Substitutions in a minibinder against archaeal tRNA-guanine(15) transglycosylase

The target is tRNA-guanine(15) transglycosylase from Archaea.

Target sequence: MQRARVIADFQFGRGAGKGLFPDDCDFIFSRTGRVRQITWNGSRLATLRASDGRLTLGMAGAIRLHHALPPPAYRVSIVPEVAEFILKGKNAFCKHVVAADPTIRSGDEVLVVTRDDELLATGAAVLSGEEMLVFNYGVAVKVRQGRSAHDAGKYQPQEDEADDEAAGDAGGAV

Starting binder sequence: QDDEEQDLIEMIEYFAEKYKNNEELGKFFADALRDFKAAIAAATEGQKRAVLLKYMGIYNQGFDAAARYRNQ

Backbone model:
Amino acid sequence: MQRARVIADFQFGRGAGKGLFPDDCDFIFSRTGRVRQITWNGSRLATLRASDGRLTLGMAGAIRLHHALPPPAYRVSIVPEVAEFILKGKNAFCKHVVAADPTIRSGDEVLVVTRDDELLATGAAVLSGEEMLVFNYGVAVKVRQGRSAHDAGKYQPQEDEADDEAAGDAGGAV
Amino acid sequence: QDDEEQDLIEMIEYFAEKYKNNEELGKFFADALRDFKAAIAAATEGQKRAVLLKYMGIYNQGFDAAARYRNQ
Repeated sequence: MQRARVIADFQFGRGAGKGLFPDDCDFIFSRTGRVRQITWNGSRLATLRASDGRLTLGMAGAIRLHHALPPPAYRVSIVPEVAEFILKGKNAFCKHVVAADPTIRSGDEVLVVTRDDELLATGAAVLSGEEMLVFNYGVAVKVRQGRSAHDAGKYQPQEDEADDEAAGDAGGAV
Repeated sequence: QDDEEQDLIEMIEYFAEKYKNNEELGKFFADALRDFKAAIAAATEGQKRAVLLKYMGIYNQGFDAAARYRNQ
């Protein structure tokens, strides 16, 4: 628990870990005994990526992080015309981005929101926050999970690159 | 690349459905979708990036036209 919260504070800022991970979280361990996933009430909050020790978010985790971080932290805001598209878990295109936290770097876990800071989805930034606003072509955020799929109770991917820890010790390509 | 192809297909499909009752915009996105699928299916590996960029641009034109329609 304490380690996961320290990682979240380092990755997302102070207070992120306490907000993201309630005291009654469950842990799923890798074959080597390292934390692989953190769940709460059967929902994935986050996966701990073995290659770099960073967290990737499930929608349940994104909901909690959204409450824990003040805007504009880690937010990518999109036009209302595509909100339903994003809610279904589809990627956010640069054309649709109207604002982005300028501290976002490529590969960061981000929150896709409306102009009014309503959470639509979570995923990985393809571009920095500044690049998203400059480019008119291509994907800005690869959405991992949209809120409509989560609110419908559908299970979300567990096989993101969290297995890089297993690849690191199991040698993935052995 | 396949991910970007599918992403663009789904986005154009979304707008084709969204504007299906607008004759000009609905036809624009429906034609763009048909033409992109045909062009990407016919493209060699070396041509796929150019086809993808072309149809992202065509999508952007339709998105901008739809914005102007709402403001009329």

All structures and changes in binding described here are computed predictions, not measurements.

With D7I, M11R and M56L in place, the binder is predicted to bind far worse than the starting design. In the starting helix 1, D7 hydrogen-bonds to target N91 and rests against N91 and F93, while M11 lies against target F85, F93 and H96. M56, in helix 3, touches target G138. The mutant cannot be placed reliably on the target. Losing a hydrogen bond and pushing a charge into an aromatic patch are both plausible costs, but neither is tested alone.

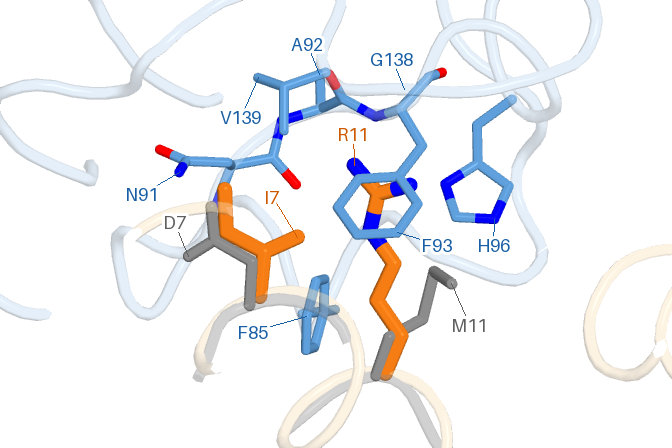
M11R and D7I laid onto the earlier pose near target F85, N91, F93 and H96, with old side chains gray, new ones orange and target residues blue. Each close-up shows one of several predicted models, with close polar atoms joined by dashes; the description keeps to bonds found in a majority of the models.

Following M11V, the modelled complex is far more stable, and this mutant becomes the best design so far. Valine keeps the contacts with target F85 and F93 but does not reach H96. Binder Y14 gains contact with target V82, and binder F15 and K18 with target E81, although binder Y59 no longer packs against target H96. The shorter hydrophobic side chain may let helix 1 settle more closely onto the target.

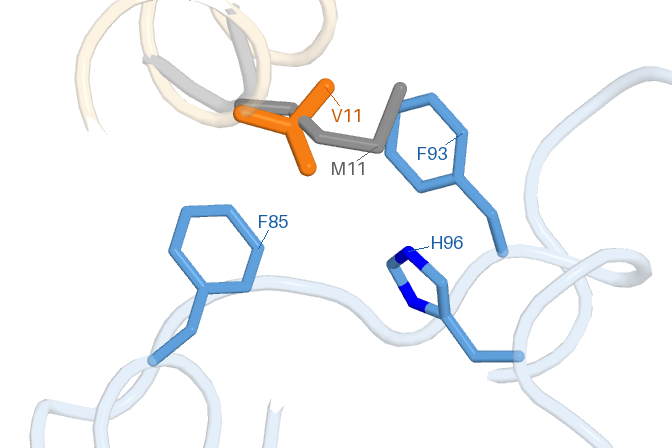
M11V beside target F85, F93 and H96.

The combination of E5I, E10D and L53V is a predicted improvement on the best design so far, and all three are carried forward. Aspartate at binder position 10 retains the glutamate's salt bridge to target K90 and its packing against F85 and K90. Position 5 has no lasting contact with the target in either form, and position 53 gives up only a glancing touch on target Y137. These contacts do not explain the gain.

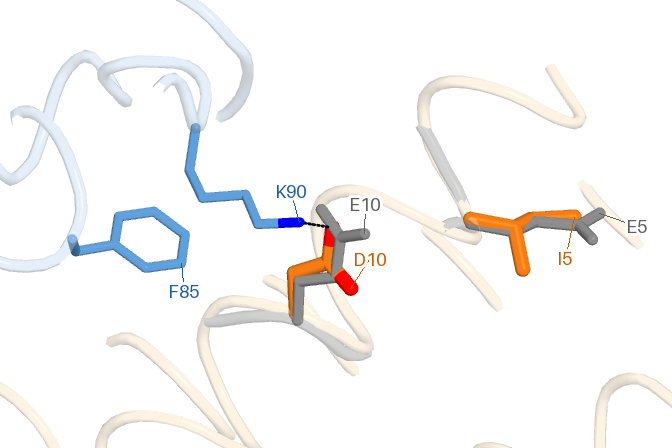
E10D and E5I, with target F85 and K90.

The expected effect of D10I, M56I and G57L together is to reduce binding greatly. I10 still lies against target F85 and K90 but cannot form the salt bridge. In helix 3, I56 keeps target Y137 and loses G138, L57 lacks the glycine's faint contact with Y137, and binder N60 also loses Y137. The missing charge pair, a disturbed fit of helix 3, or both could be responsible.

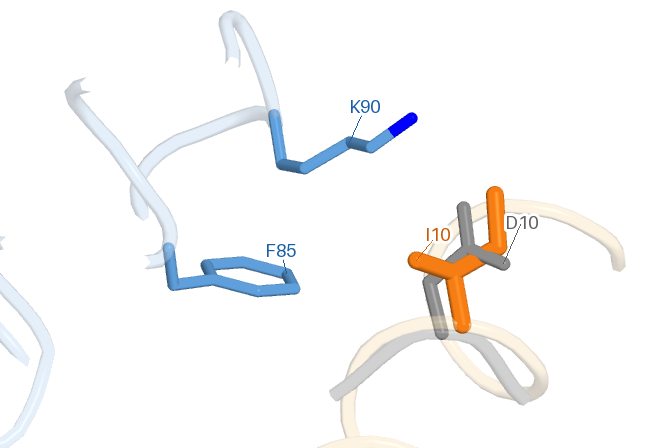
D10I beside target F85 and K90.

Prediction places the mutant carrying Y59S, D64N and A66G far below the best design so far. Before substitution, binder Y59 hydrogen-bonds to target H96, D64 pairs with target K95, and A66 grazes target E81. No dependable bound arrangement emerges afterwards. Serine is probably too short for the hydrogen bond, asparagine lacks the charge, and glycine tends to loosen a helix, so each may contribute.

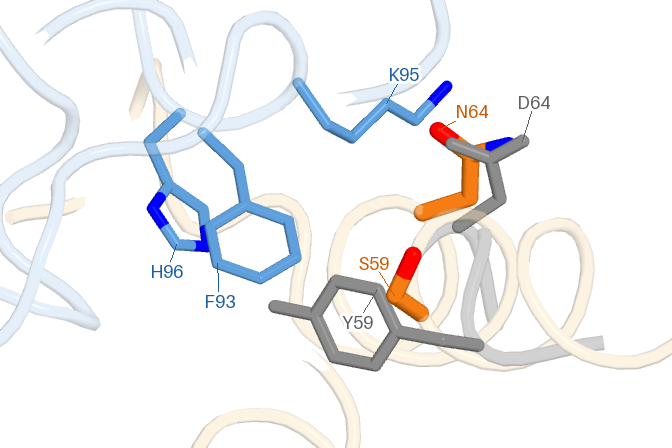
D64N and Y59S laid onto the earlier pose near target F93, K95 and H96.

D10P appears in the model to impair binding. Proline keeps contact with target F85 but loses both the packing and the salt bridge with K90, and binder N60 parts from target Y137. As with D10I, the result suggests that an acid is useful opposite this lysine, though proline may also distort helix 1.

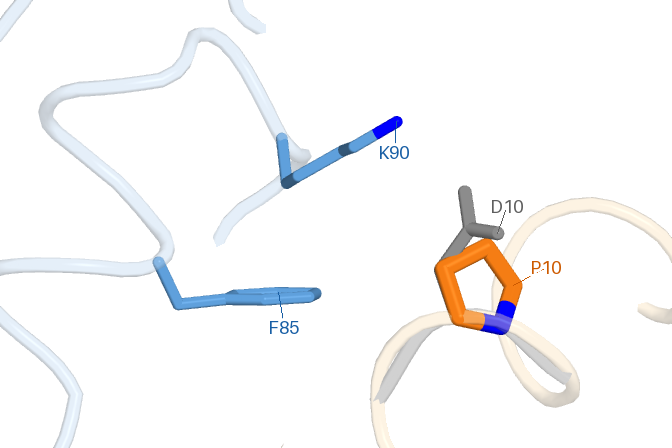
D10P beside target F85 and K90.

With Y14F in place, the binder is predicted to bind about as well as the best design so far, which stays unchanged. Removing the hydroxyl ends a hydrogen bond to the backbone of target E81. The ring loses target V82 but remains against E84 and F85, and the contact between binder N60 and target Y137 lapses. The ring therefore seems to matter more than its hydroxyl.

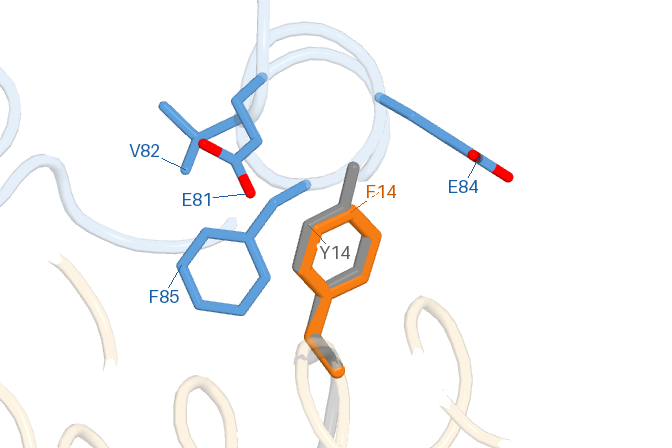
Y14F among target E81, V82, E84 and F85.

Following D3E, the computed complex is about equally stable, and the substitution is not kept. Either acid, near the start of helix 1, forms a salt bridge with target K142. The flexible lysine presumably accommodates the extra length of glutamate.

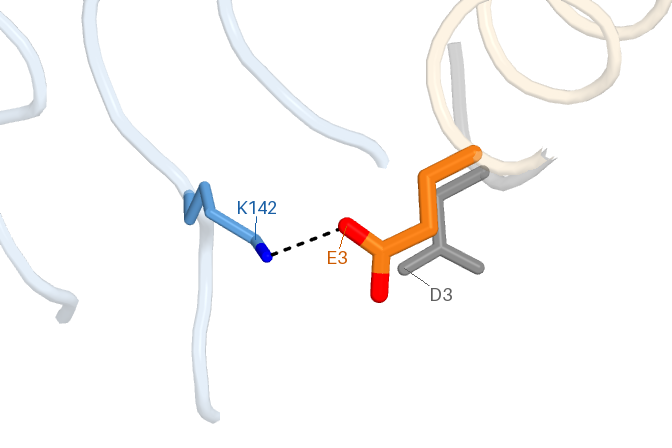
D3E beside target K142.

The combination of D10I, F15H and Y59Q is a large predicted regression from the best design so far. The substitutions remove the acid that pairs with target K90, put a more polar ring where phenylalanine meets target E81 and V82, and replace the tyrosine that hydrogen-bonds to target H96. The mutant's position on the target is uncertain, so its new contacts are unknown, and the loss cannot be assigned to one substitution.

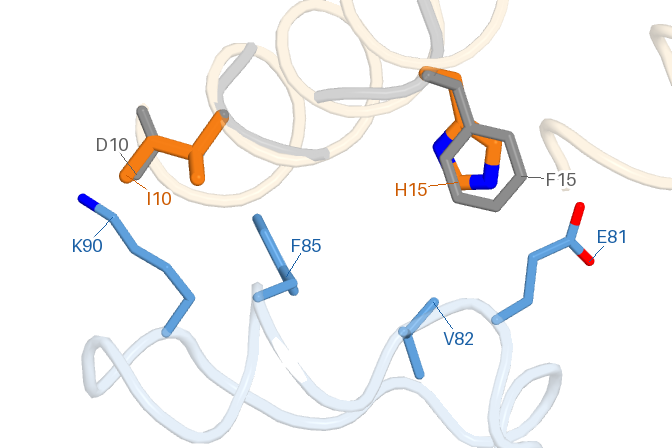
D10I and F15H laid onto the earlier pose near target E81, V82, F85 and K90.

What F63M does to predicted binding is reduce it. The phenylalanine in helix 3 spans target V79, K95 and H96, whereas methionine meets only K95. Helix 1 is affected too: D10 stops packing against target K90, Y14 leaves target V82, and Y19 loses its hydrogen bond to target E81. With the rest of the binder as it stands, the broad ring may help seat both helices.

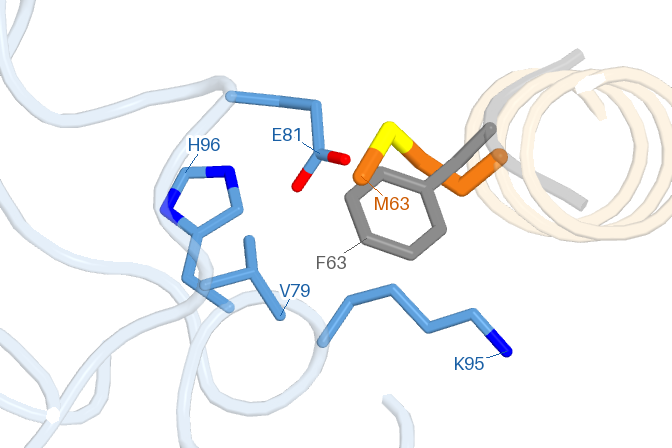
F63M among target V79, E81, K95 and H96.

The computed ranking puts Y19R below the best design so far. The tyrosine in helix 1 lies against target E81 and hydrogen-bonds to it, while arginine only brushes that residue. Binder N60 again loses target Y137. Although arginine is opposite in charge to glutamate, no salt bridge forms, which suggests that shape and placement count for more than charge here.

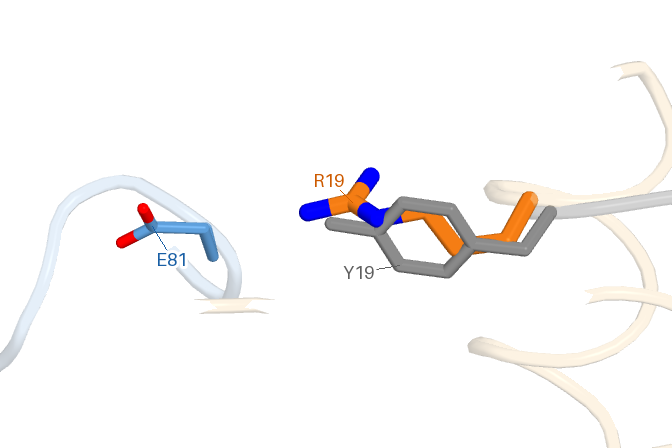
Y19R beside target E81.

L8F appears to impair modelled binding severely. The leucine in helix 1 makes only marginal contact with target F93, and phenylalanine packs against it, while binder N60 loses target Y137. That loss also accompanies the neutral Y14F, so the contacts do not account for the size of the drop. The larger ring may crowd the interface or the binder's own fold.

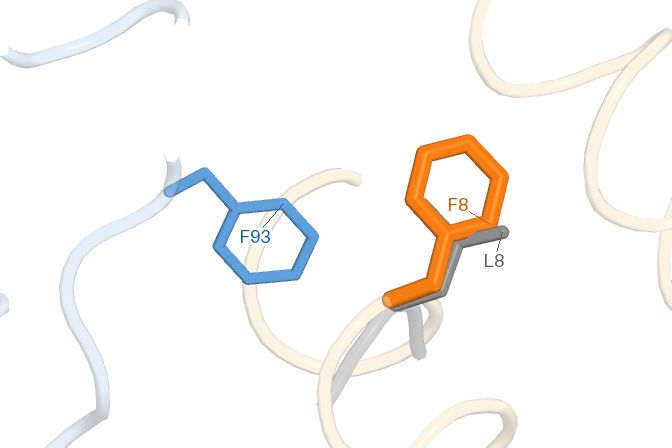
L8F beside target F93.

With D3T in place, the binder is expected to bind about the same, and the best design so far is retained. Threonine gives up the salt bridge to target K142 and makes no persistent contact in its place, and binder N60 loses target Y137. Together with D3E, this implies that the charge pair at position 3 contributes little.

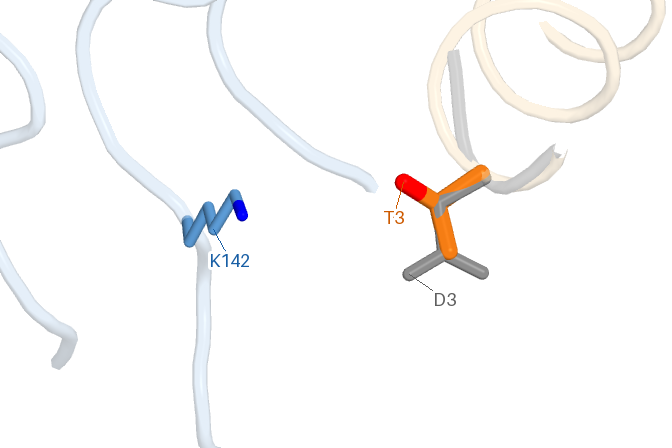
D3T, with target K142.

Following Y14E, F15M and F63L, the complex is predicted to be far less stable. Three aromatic rings are removed: Y14 from target V82, E84 and F85, F15 from target E81 and V82, and F63 from target V79, K95 and H96. The model finds no convincing placement for the mutant. Besides the lost packing, a glutamate at position 14 would sit near target E81 and E84 and might be repelled, although its effect is not isolated.

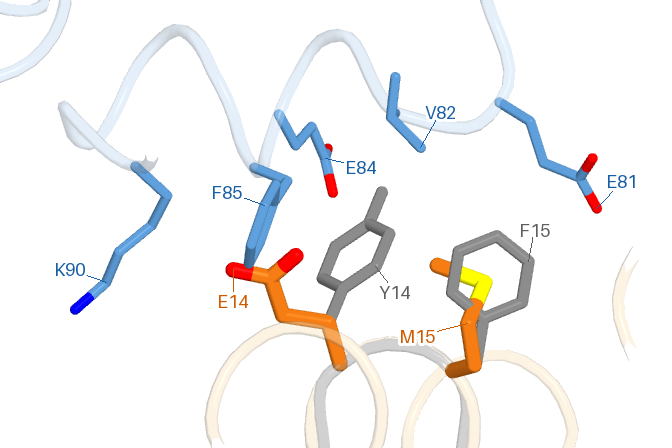
Y14E and F15M laid onto the earlier pose near target E81, V82, E84 and F85.

The combination of Y14F, F15M and F63M is a predicted improvement on the best design so far and is kept. F14 lies against target E84 and F85, M15 only skims target E81 and V82, and M63 meets target K95. Binder Y59 gains contact with target F93, and binder R70 with target P80, though R70 also nears the like charge of target R115. The salt bridge from D3 to target K142, the packing of D10 against target K90 and the hydrogen bond from Y19 to target E81 all disappear. Since Y14F alone is neutral and F63M alone is unfavorable, the gain seems to require F15M, either for its own effect or in combination. Flexible methionines may let the helices repack, but the contacts do not establish this.

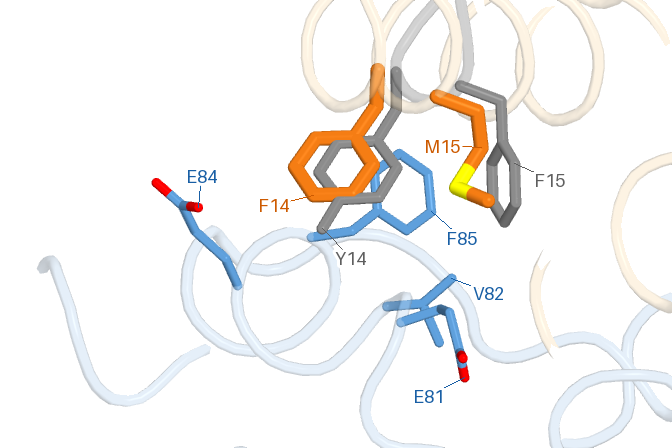
Y14F and F15M among target E81, V82, E84 and F85.

This mutant is the best design overall, carrying E5I, E10D, M11V, Y14F, F15M, L53V and F63M. Its interface is modelled with confidence, and it is predicted to bind far better than the starting design.

Final binder sequence: QDDEIQDLIDVIEFMAEKYKNNEELGKFFADALRDFKAAIAAATEGQKRAVLVKYMGIYNQGMDAAARYRNQ

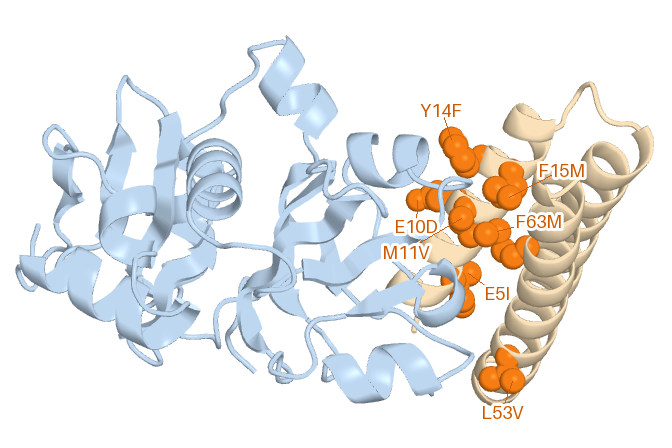
The whole final complex, with the target pale blue, the binder pale orange and side chains that differ from the start as orange spheres.

The predictions favor a binder whose helix 1 covers target F85 and F93 with a compact hydrophobic residue at position 11, where valine gives the clearest single gain. They also favor an aromatic ring at 14 against target E84 and F85, an acid at 10 opposite target K90, and tyrosine over arginine at 19. Position 3 tolerates the loss of its charge. Methionine at 63 is favored in the company of F14 and M15, but not as a lone substitution.

The favored interface also retains hydrogen bonds from binder D7 to target N91, Y59 to target H96 and N60 to the backbone of target N136. Binder D64 and R70 form salt bridges with target K95 and E81, respectively, and M56 rests against target Y137. None of these binder residues is tested by a single substitution. The predictions argue against proline at 10, phenylalanine at 8, and combinations that put a charge at 11 or 14 or strip several polar contacts at once.